The target is an acyl-CoA thioesterase from Sutterellaceae.

Target sequence: MFDGITKFEVQVKPEDLDELNHVNNVVYMRWLEMAAREGSADAGWPTERYFREGLGAWVVRKHWIEYLRDCKLGDIIEVYTWVQEFSVSTSLRRYAMKVNGKLCCVAATEWVYIDLKTRRASELPEQVESCFRIVPADDPRLKELGIARPVRYLPTAMRTTHGA

Starting minibinder: MELVYRAKLDEDGIILEIFKSENGHYVAFLHKGKVILVLSVQDIDEENFDVETFLKENPEDYQEFKEALR

Backbone model:
Amino acid sequence: MFDGITKFEVQVKPEDLDELNHVNNVVYMRWLEMAAREGSADAGWPTERYFREGLGAWVVRKHWIEYLRDCKLGDIIEVYTWVQEFSVSTSLRRYAMKVNGKLCCVAATEWVYIDLKTRRASELPEQVESCFRIVPADDPRLKELGIARPVRYLPTAMRTTHGA
Amino acid sequence: MELVYRAKLDEDGIILEIFKSENGHYVAFLHKGKVILVLSVQDIDEENFDVETFLKENPEDYQEFKEALR
Repeated sequence: MFDGITKFEVQVKPEDLDELNHVNNVVYMRWLEMAAREGSADAGWPTERYFREGLGAWVVRKHWIEYLRDCKLGDIIEVYTWVQEFSVSTSLRRYAMKVNGKLCCVAATEWVYIDLKTRRASELPEQVESCFRIVPADDPRLKELGIARPVRYLPTAMRTTHGA
Repeated sequence: MELVYRAKLDEDGIILEIFKSENGHYVAFLHKGKVILVLSVQDIDEENFDVETFLKENPEDYQEFKEALR
């Protein structure tokens, strides 16, 4: 049974590095979007299901990314992601990445649910919303996993979650 | 995803970059070579882009970014 926290691994490959042996900025953005797809799939909503059922699509509005430690070639990165809250048409998704048990990146994304025909924000259908398990910022599992660190760049209101 | 624009915004090394993707553009704010904040923006006119106009039309995002750095 899905508990709201998705975990998977990626490995830093040579094509992920720039000329200075740092992971390219765009690679981190790709990892965030991959994590979001994995998280939605774990909730029962892989990308193809949204299209098959004619509902809508999630699009990025903003990413916030905080780098804590460099990743090196060959590192295995544990990527965690969860939805901290929904609003009418938006989702605040959180991410944490660890290498050798230490946080190397924390991030958040504001996703907007859109109507595919109009391309405008639309209300999240209950059949989608009900499948996601919200993980508020104070959920004890986040501290237990070592992934509770807030993203420094998020507005203060977004760093704290009100209970339902 | 392709870098299509870059400008230094101030003396503190804050950089704005624009990336083209299949769904439009991303406007990224960087500090010390790292992407910190990314905005999704529909279809930027790359040849006529004016960074000062963009910042004036989107003042809260740039101010949010600057405050986060302090």

All structures and binding outcomes here are computed predictions, not experimental measurements.

## Round 1: E64R+L69E

There is reason to expect that E64R+L69E makes binding much weaker. In the binder's second helix, E64 forms a salt bridge with target K62 and a hydrogen bond to target W64, while L69 bonds through its backbone to target R152. The variant has no reliable docked structure. Arginine may be repelled by the lysine, though either substitution could be responsible.

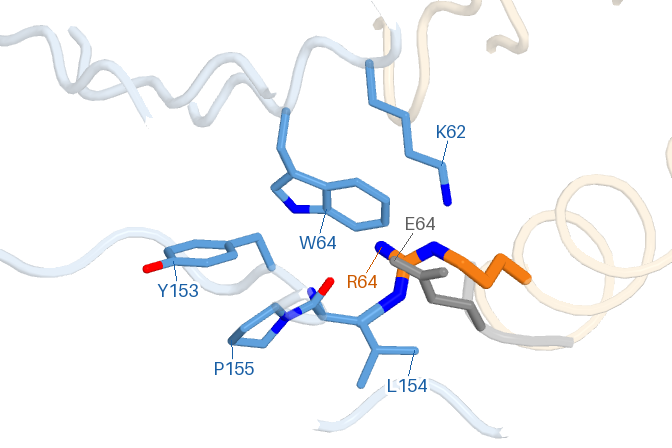
E64R near target K62, W64 and Y153, with the old side chain gray, the new one orange and target residues blue. Only one of the repeated predictions is pictured each time, with dashes for its possible hydrogen bonds; a bond that most other predictions lack is treated as absent in the text.

## Round 2: A68G+R70N

Probably, A68G+R70N leaves the binder holding the target less tightly. Binder A68 rests against target Y153 and makes a backbone hydrogen bond to R152, which the binder's terminal R70 only grazes. The variant cannot be placed with confidence. Glycine removes a packing methyl group and may loosen the end of the helix.

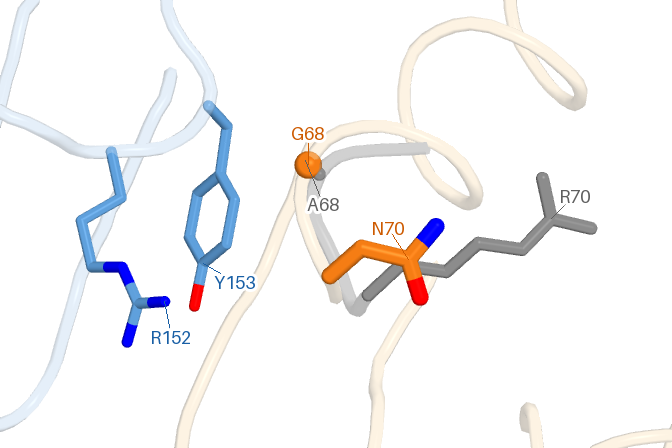
A68G+R70N near target R152 and Y153.

## Round 3: V35F+E64M

Following V35F+E64M, predicted binding is enhanced. On the binder's fourth strand, V35 touches target N25 and makes backbone hydrogen bonds to N25 and Y67; F35 instead lies against target W64, E66 and R152. Binder M64 gives up the glutamate's polar contacts and packs against target Y153. Covering these aromatic residues with nonpolar side chains plausibly outweighs the lost bonds. Binder K34 also trades its salt bridge to target D70 for backbone pairing with Y67. Both substitutions are carried forward.

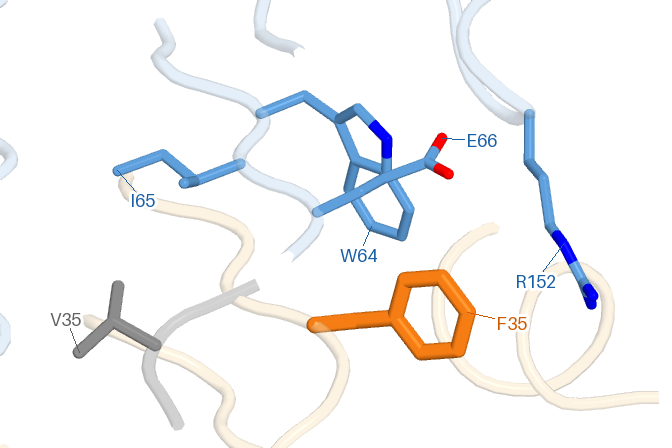
V35F near target W64, E66 and R152, with the old binder laid onto the new pose.

## Round 4: I36E+L39K

Our model suggests that I36E+L39K severely hinders recognition of the target. Both positions lie on the fourth strand: I36 contacts target N25 and Y67 and pairs with the backbone of I65, while L39 leans on target K62. No dependable pose emerges. Partly burying a glutamate is likely costly, as is setting one lysine beside another.

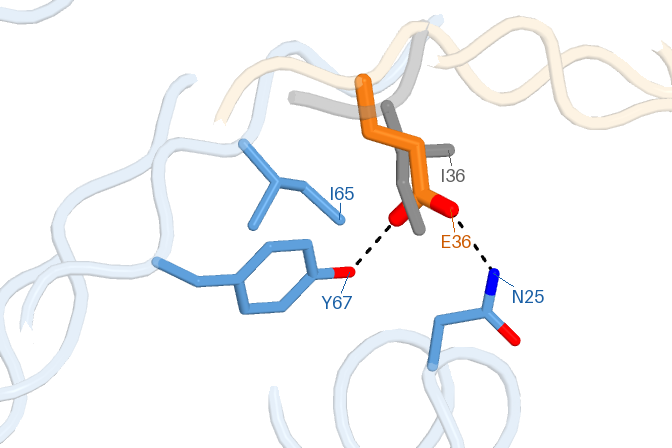
I36E near target N25, I65 and Y67.

## Round 5: E60M+D61Y

Provided E60M+D61Y is present, the binder's hold is predicted to loosen sharply. In the binder's second helix, E60 has no lasting target contact, but D61 forms a salt bridge with target K62. The variant's placement is uncertain. Tyrosine cannot replace that charge pairing, which may matter more now that binder E64 is gone.

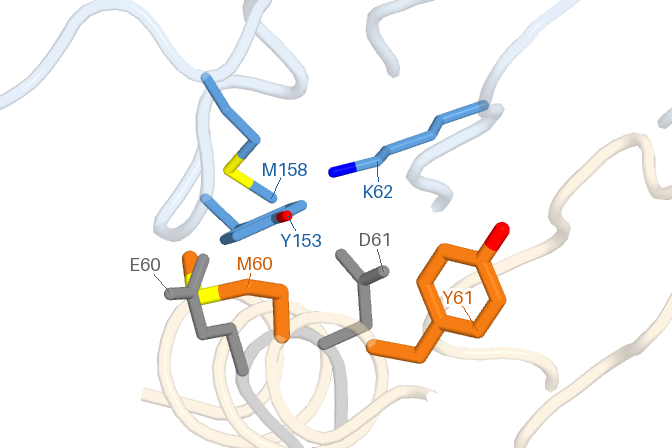
E60M+D61Y near target K62, Y153 and M158, with the variant laid onto the earlier pose.

## Round 6: F35L+S40A

There is reason to expect that F35L+S40A weakens binding. Binder L35 leaves target W64, E66 and R152 and takes up the N25 and Y67 contacts that valine had. At the other end of the strand, A40 still pairs with target R61 but loses serine's hydrogen bond to the V60 backbone. Both the ring and the hydroxyl may be useful, but this round cannot separate them.

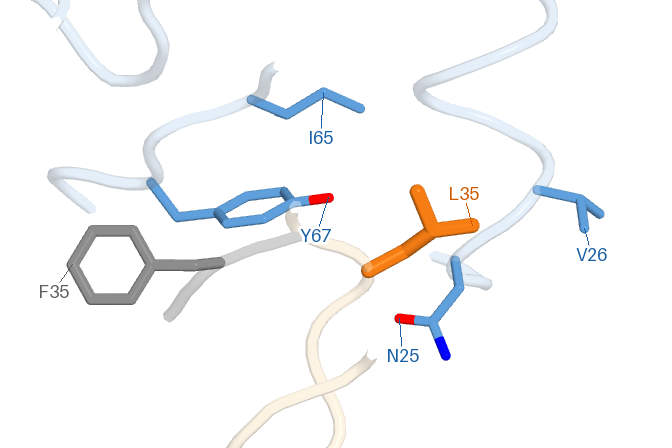
F35L near target N25, V26, I65 and Y67, with the old binder laid onto the new pose.

## Round 7: K34R+I36A

Probably, K34R+I36A leaves the binder gripping the target more tightly. In the loop before the fourth strand, R34 keeps the backbone pairing with target Y67 and adds packing against it, which suits arginine's flat guanidinium group. Binder A36 keeps target I65 and Y67 but releases N25. Binder F29 now settles onto target N25, V26 and M29, perhaps using the freed space, although binder Y26 loses its hydrogen bond to target E33. The pair joins the best design so far.

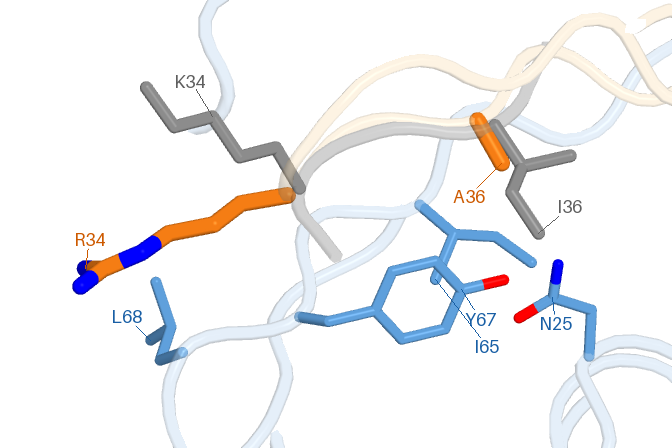
K34R+I36A near target N25, I65, Y67 and L68.

## Round 8: M1Q+F65Y

Following M1Q+F65Y, computed binding is greatly reduced. The binder's M1 touches target V26 and M29, whereas Q1 reaches only V26. In the second helix, F65 packs against target W64, but Y65 makes no persistent contact. Both substitutions add polarity where nonpolar packing seems to be preferred.

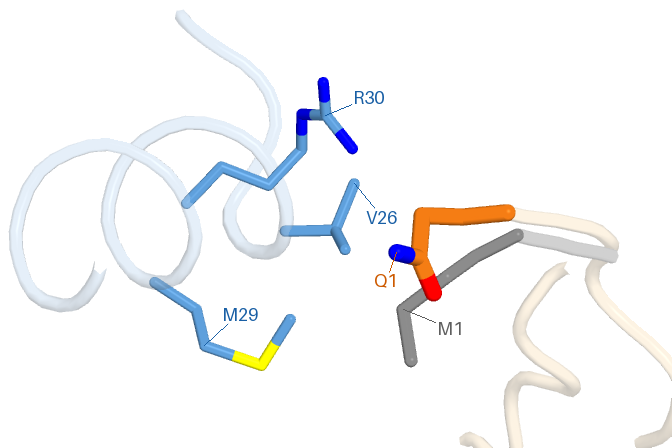
M1Q near target V26, M29 and R30.

## Round 9: A36I+L37M

Our model suggests that A36I+L37M hinders recognition of the target. Binder I36 keeps alanine's contacts and adds target W64, while M37 stays on W64 but exchanges Y153 for K62. The binder shifts, and its F19 and F29 both lose target V26. The branched isoleucine or the flexible methionine may seat the strand differently, so a contact gained locally need not help overall.

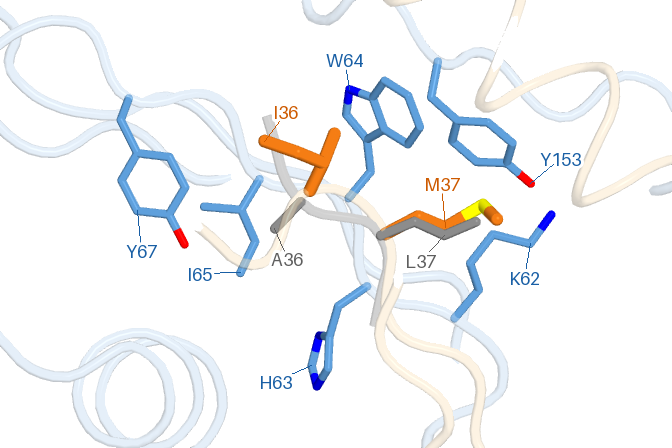
A36I+L37M near target K62, W64, I65, Y67 and Y153.

## Round 10: F29M+L37V

Provided F29M+L37V is present, the binder's hold is expected to slacken greatly. On the third strand, binder M29 keeps only target N25, losing the ring's contacts with V26 and M29. Binder V37, like methionine before it, touches target K62 and W64 but misses Y153, and binder R70 loses its backbone hydrogen bond to target R152. Leucine's shape may fit this aromatic patch better.

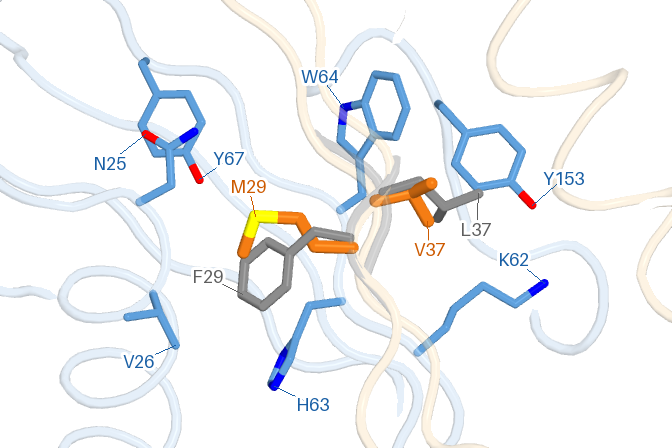
F29M+L37V near target N25, V26, K62, W64 and Y153.

## Round 11: M1I+S40F

There is reason to expect that M1I+S40F makes binding far weaker. Binder I1, like glutamine, keeps target V26 but loses M29. Binder F40 packs against target M29, V60 and H63, at the expense of serine's hydrogen bonds to the V60 and R61 backbones. The bulky ring probably pries apart this end of the strand pairing.

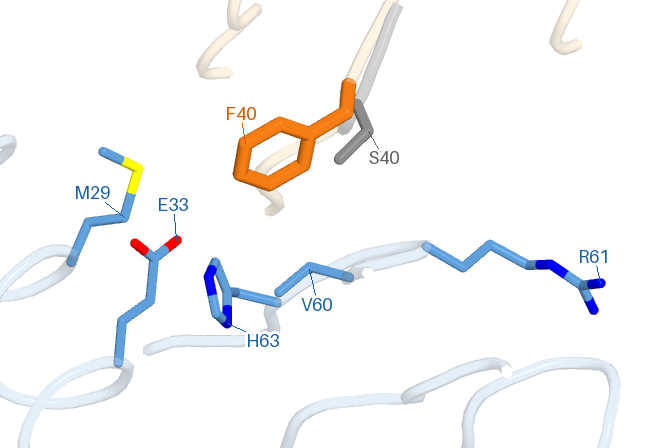
S40F near target M29, V60, R61 and H63.

## Round 12: F29I+A68S

Probably, F29I+A68S leaves the binder holding the target about as tightly as before. Binder I29 retains only target N25, while binder V38 picks up target M29. Binder S68 is small enough to preserve alanine's packing on target W64 and backbone bond to R152. Neither substitution is kept. The same contacts are lost at binder position 29 as in round 10, which points suspicion there toward L37V.

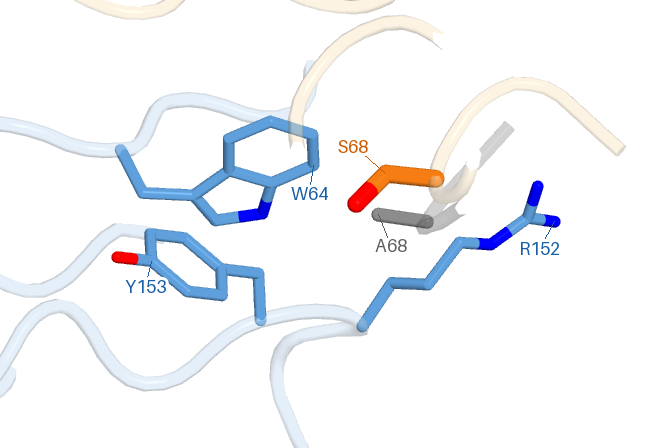
A68S near target W64, R152 and Y153.

## Round 13: L37K+A68Y

Following L37K+A68Y, modelled binding drops steeply. Binder L37 and A68 both rest on target W64, with L37 also reaching Y153. No credible complex is predicted for the variant. Lysine would bring a positive charge into a nonpolar patch near target K62, and tyrosine may be too large for a site that accepts alanine and serine.

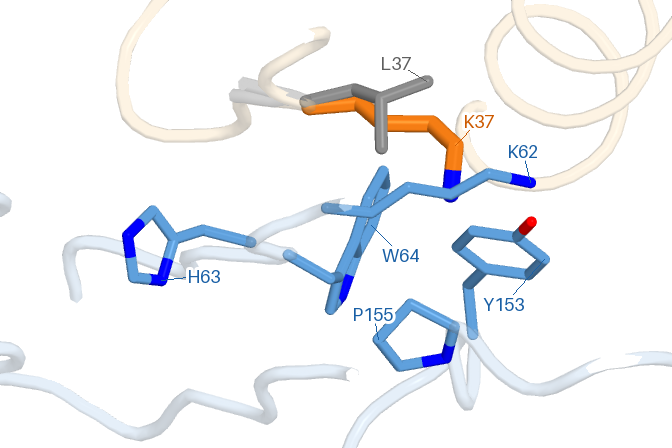
L37K near target K62, W64 and Y153, with the variant laid onto the earlier pose.

## Round 14: H31V+R34G

Our model suggests that H31V+R34G strongly impairs recognition of the target. H31, on the binder's third strand, only brushes target N25, whereas binder R34 both pairs with and packs against target Y67. The variant finds no well-defined position. Glycine removes that packing and may make the loop too mobile to pair well.

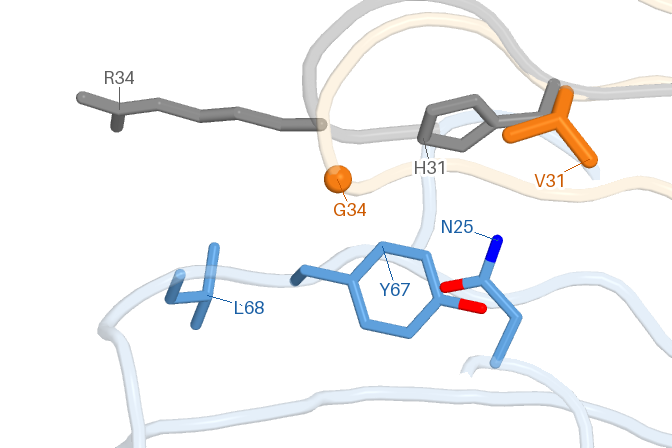
H31V+R34G near target N25, Y67 and L68, with the variant laid onto the earlier pose.

## Round 15: F19Y+A36L

Provided F19Y+A36L is present, the binder's hold is predicted to tighten. On the binder's second strand, Y19 touches target V26 just as phenylalanine does. Binder L36 keeps its backbone pairing and extends its packing from target Y67 to N25 and I65, while binder H31 gains a hydrogen bond to N25. Leucine branches farther from the backbone than isoleucine and may fill this space without displacing the strand, though F19Y could also contribute. Both substitutions are carried forward.

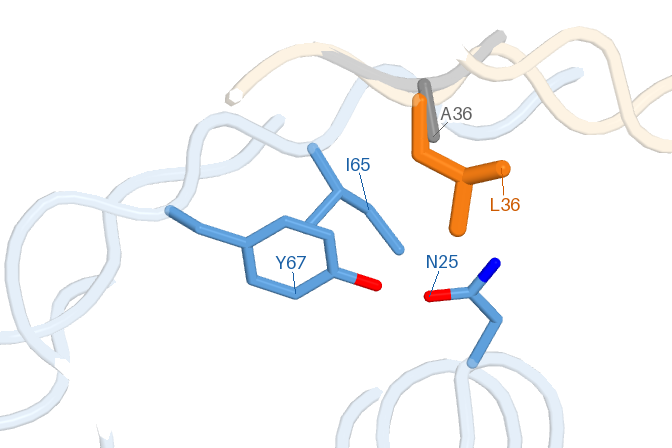
A36L near target N25, I65 and Y67.

## Round 16: F35R+M64R

There is reason to expect that F35R+M64R weakens binding greatly. Binder R35 loses the ring's packing on target W64, E66 and R152 and sits close to the positive charge of R152. Binder R64 still touches target Y153, but the pose moves and binder F29 loses its contacts. Repulsion from this basic region of the target is a likely cause, consistent with round 1.

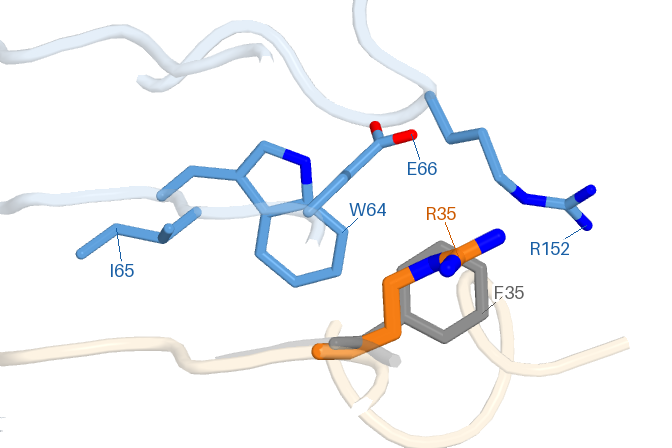
F35R near target W64, E66 and R152.

## Round 17: V27A+F65M

Probably, V27A+F65M leaves the binder attached far less tightly. On the third strand, V27 only skims target M29, and A27 has no stable contact. Binder M65 still touches target W64, yet the binder shifts and its F29 comes off the target. The local contacts do not explain so large a loss; the smaller side chains may support the binder's own fold less well.

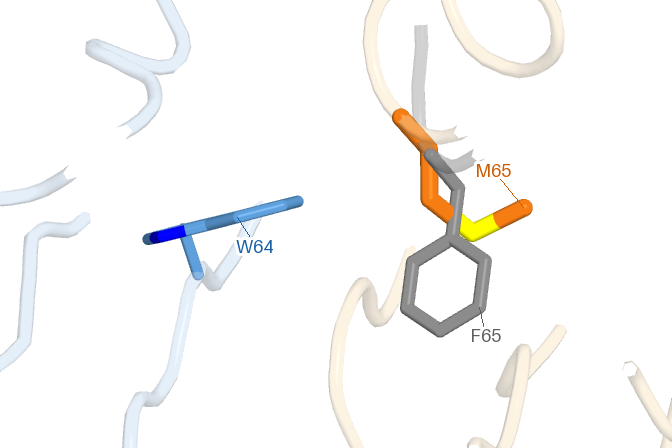
F65M near target W64.

## Round 18: V38E+R70Y

Following V38E+R70Y, predicted binding is much reduced. Binder V38, midway along the fourth strand, packs against target M29 and H63 and pairs with the H63 backbone, while binder R70 makes a backbone bond to target R152. The variant has no trustworthy pose. Glutamate likely suits this sheltered position poorly, although the tyrosine's effect is not isolated.

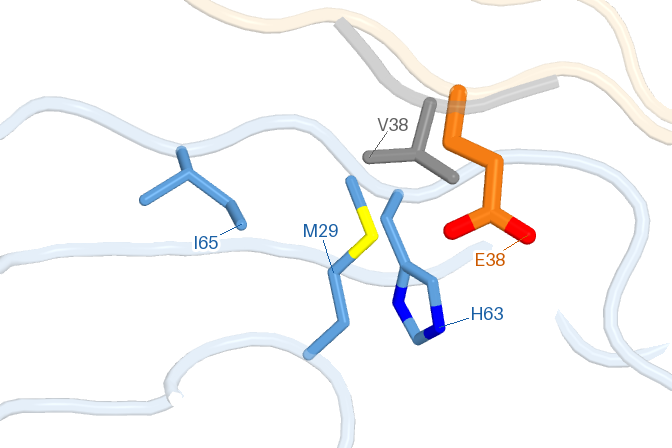
V38E near target M29, H63 and I65.

## What the target wants

The best design overall comes from round 15 and carries F19Y+K34R+V35F+I36L+E64M relative to the start. It is predicted to bind far better, with a confidently modelled interface.

Final sequence: MELVYRAKLDEDGIILEIYKSENGHYVAFLHKGRFLLVLSVQDIDEENFDVETFLKENPEDYQMFKEALR

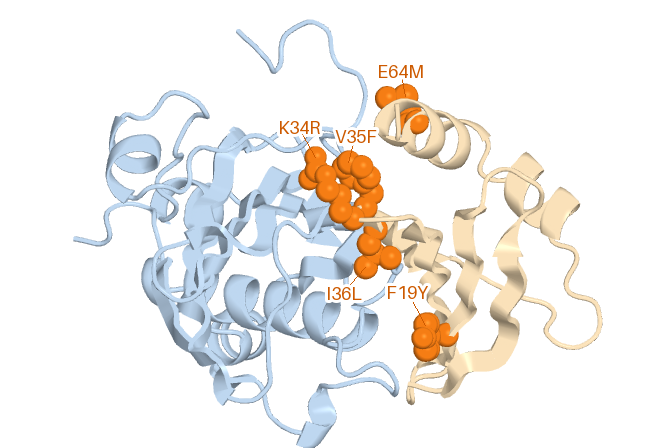
The final complex, with the target pale blue, the binder pale orange and side chains that differ from the start as orange spheres.

The predictions favor a binder that runs residues 34 to 40 alongside the target's V60 to Y67 segment, pairing backbones with Y67, I65, H63 and R61. Since substitutions come in pairs, preferences at single positions remain inferences. On one face, binder L36 and V38 supply nonpolar packing against target N25, M29, I65 and Y67. At the ends, binder R34 lies against target Y67 and forms a salt bridge with E66, and the small S40 bonds to the backbone of target V60.

On the other face, the predictions favor covering target W64, R152 and Y153 with an aromatic ring at binder 35, leucine at 37, methionine at 64, phenylalanine at 65 and alanine or serine at 68. Binder L39 and the acidic D61 suit target K62. Binder M1, Y19 and F29 add packing around target V26 and M29, with some latitude at binder 29.

The predictions disfavor charges at binder positions 36 to 39, arginine at 35 or 64, bulky rings at 40 or 68, and glycine at 34 or 68. Added packing appears to help only when the strand pairing stays in place.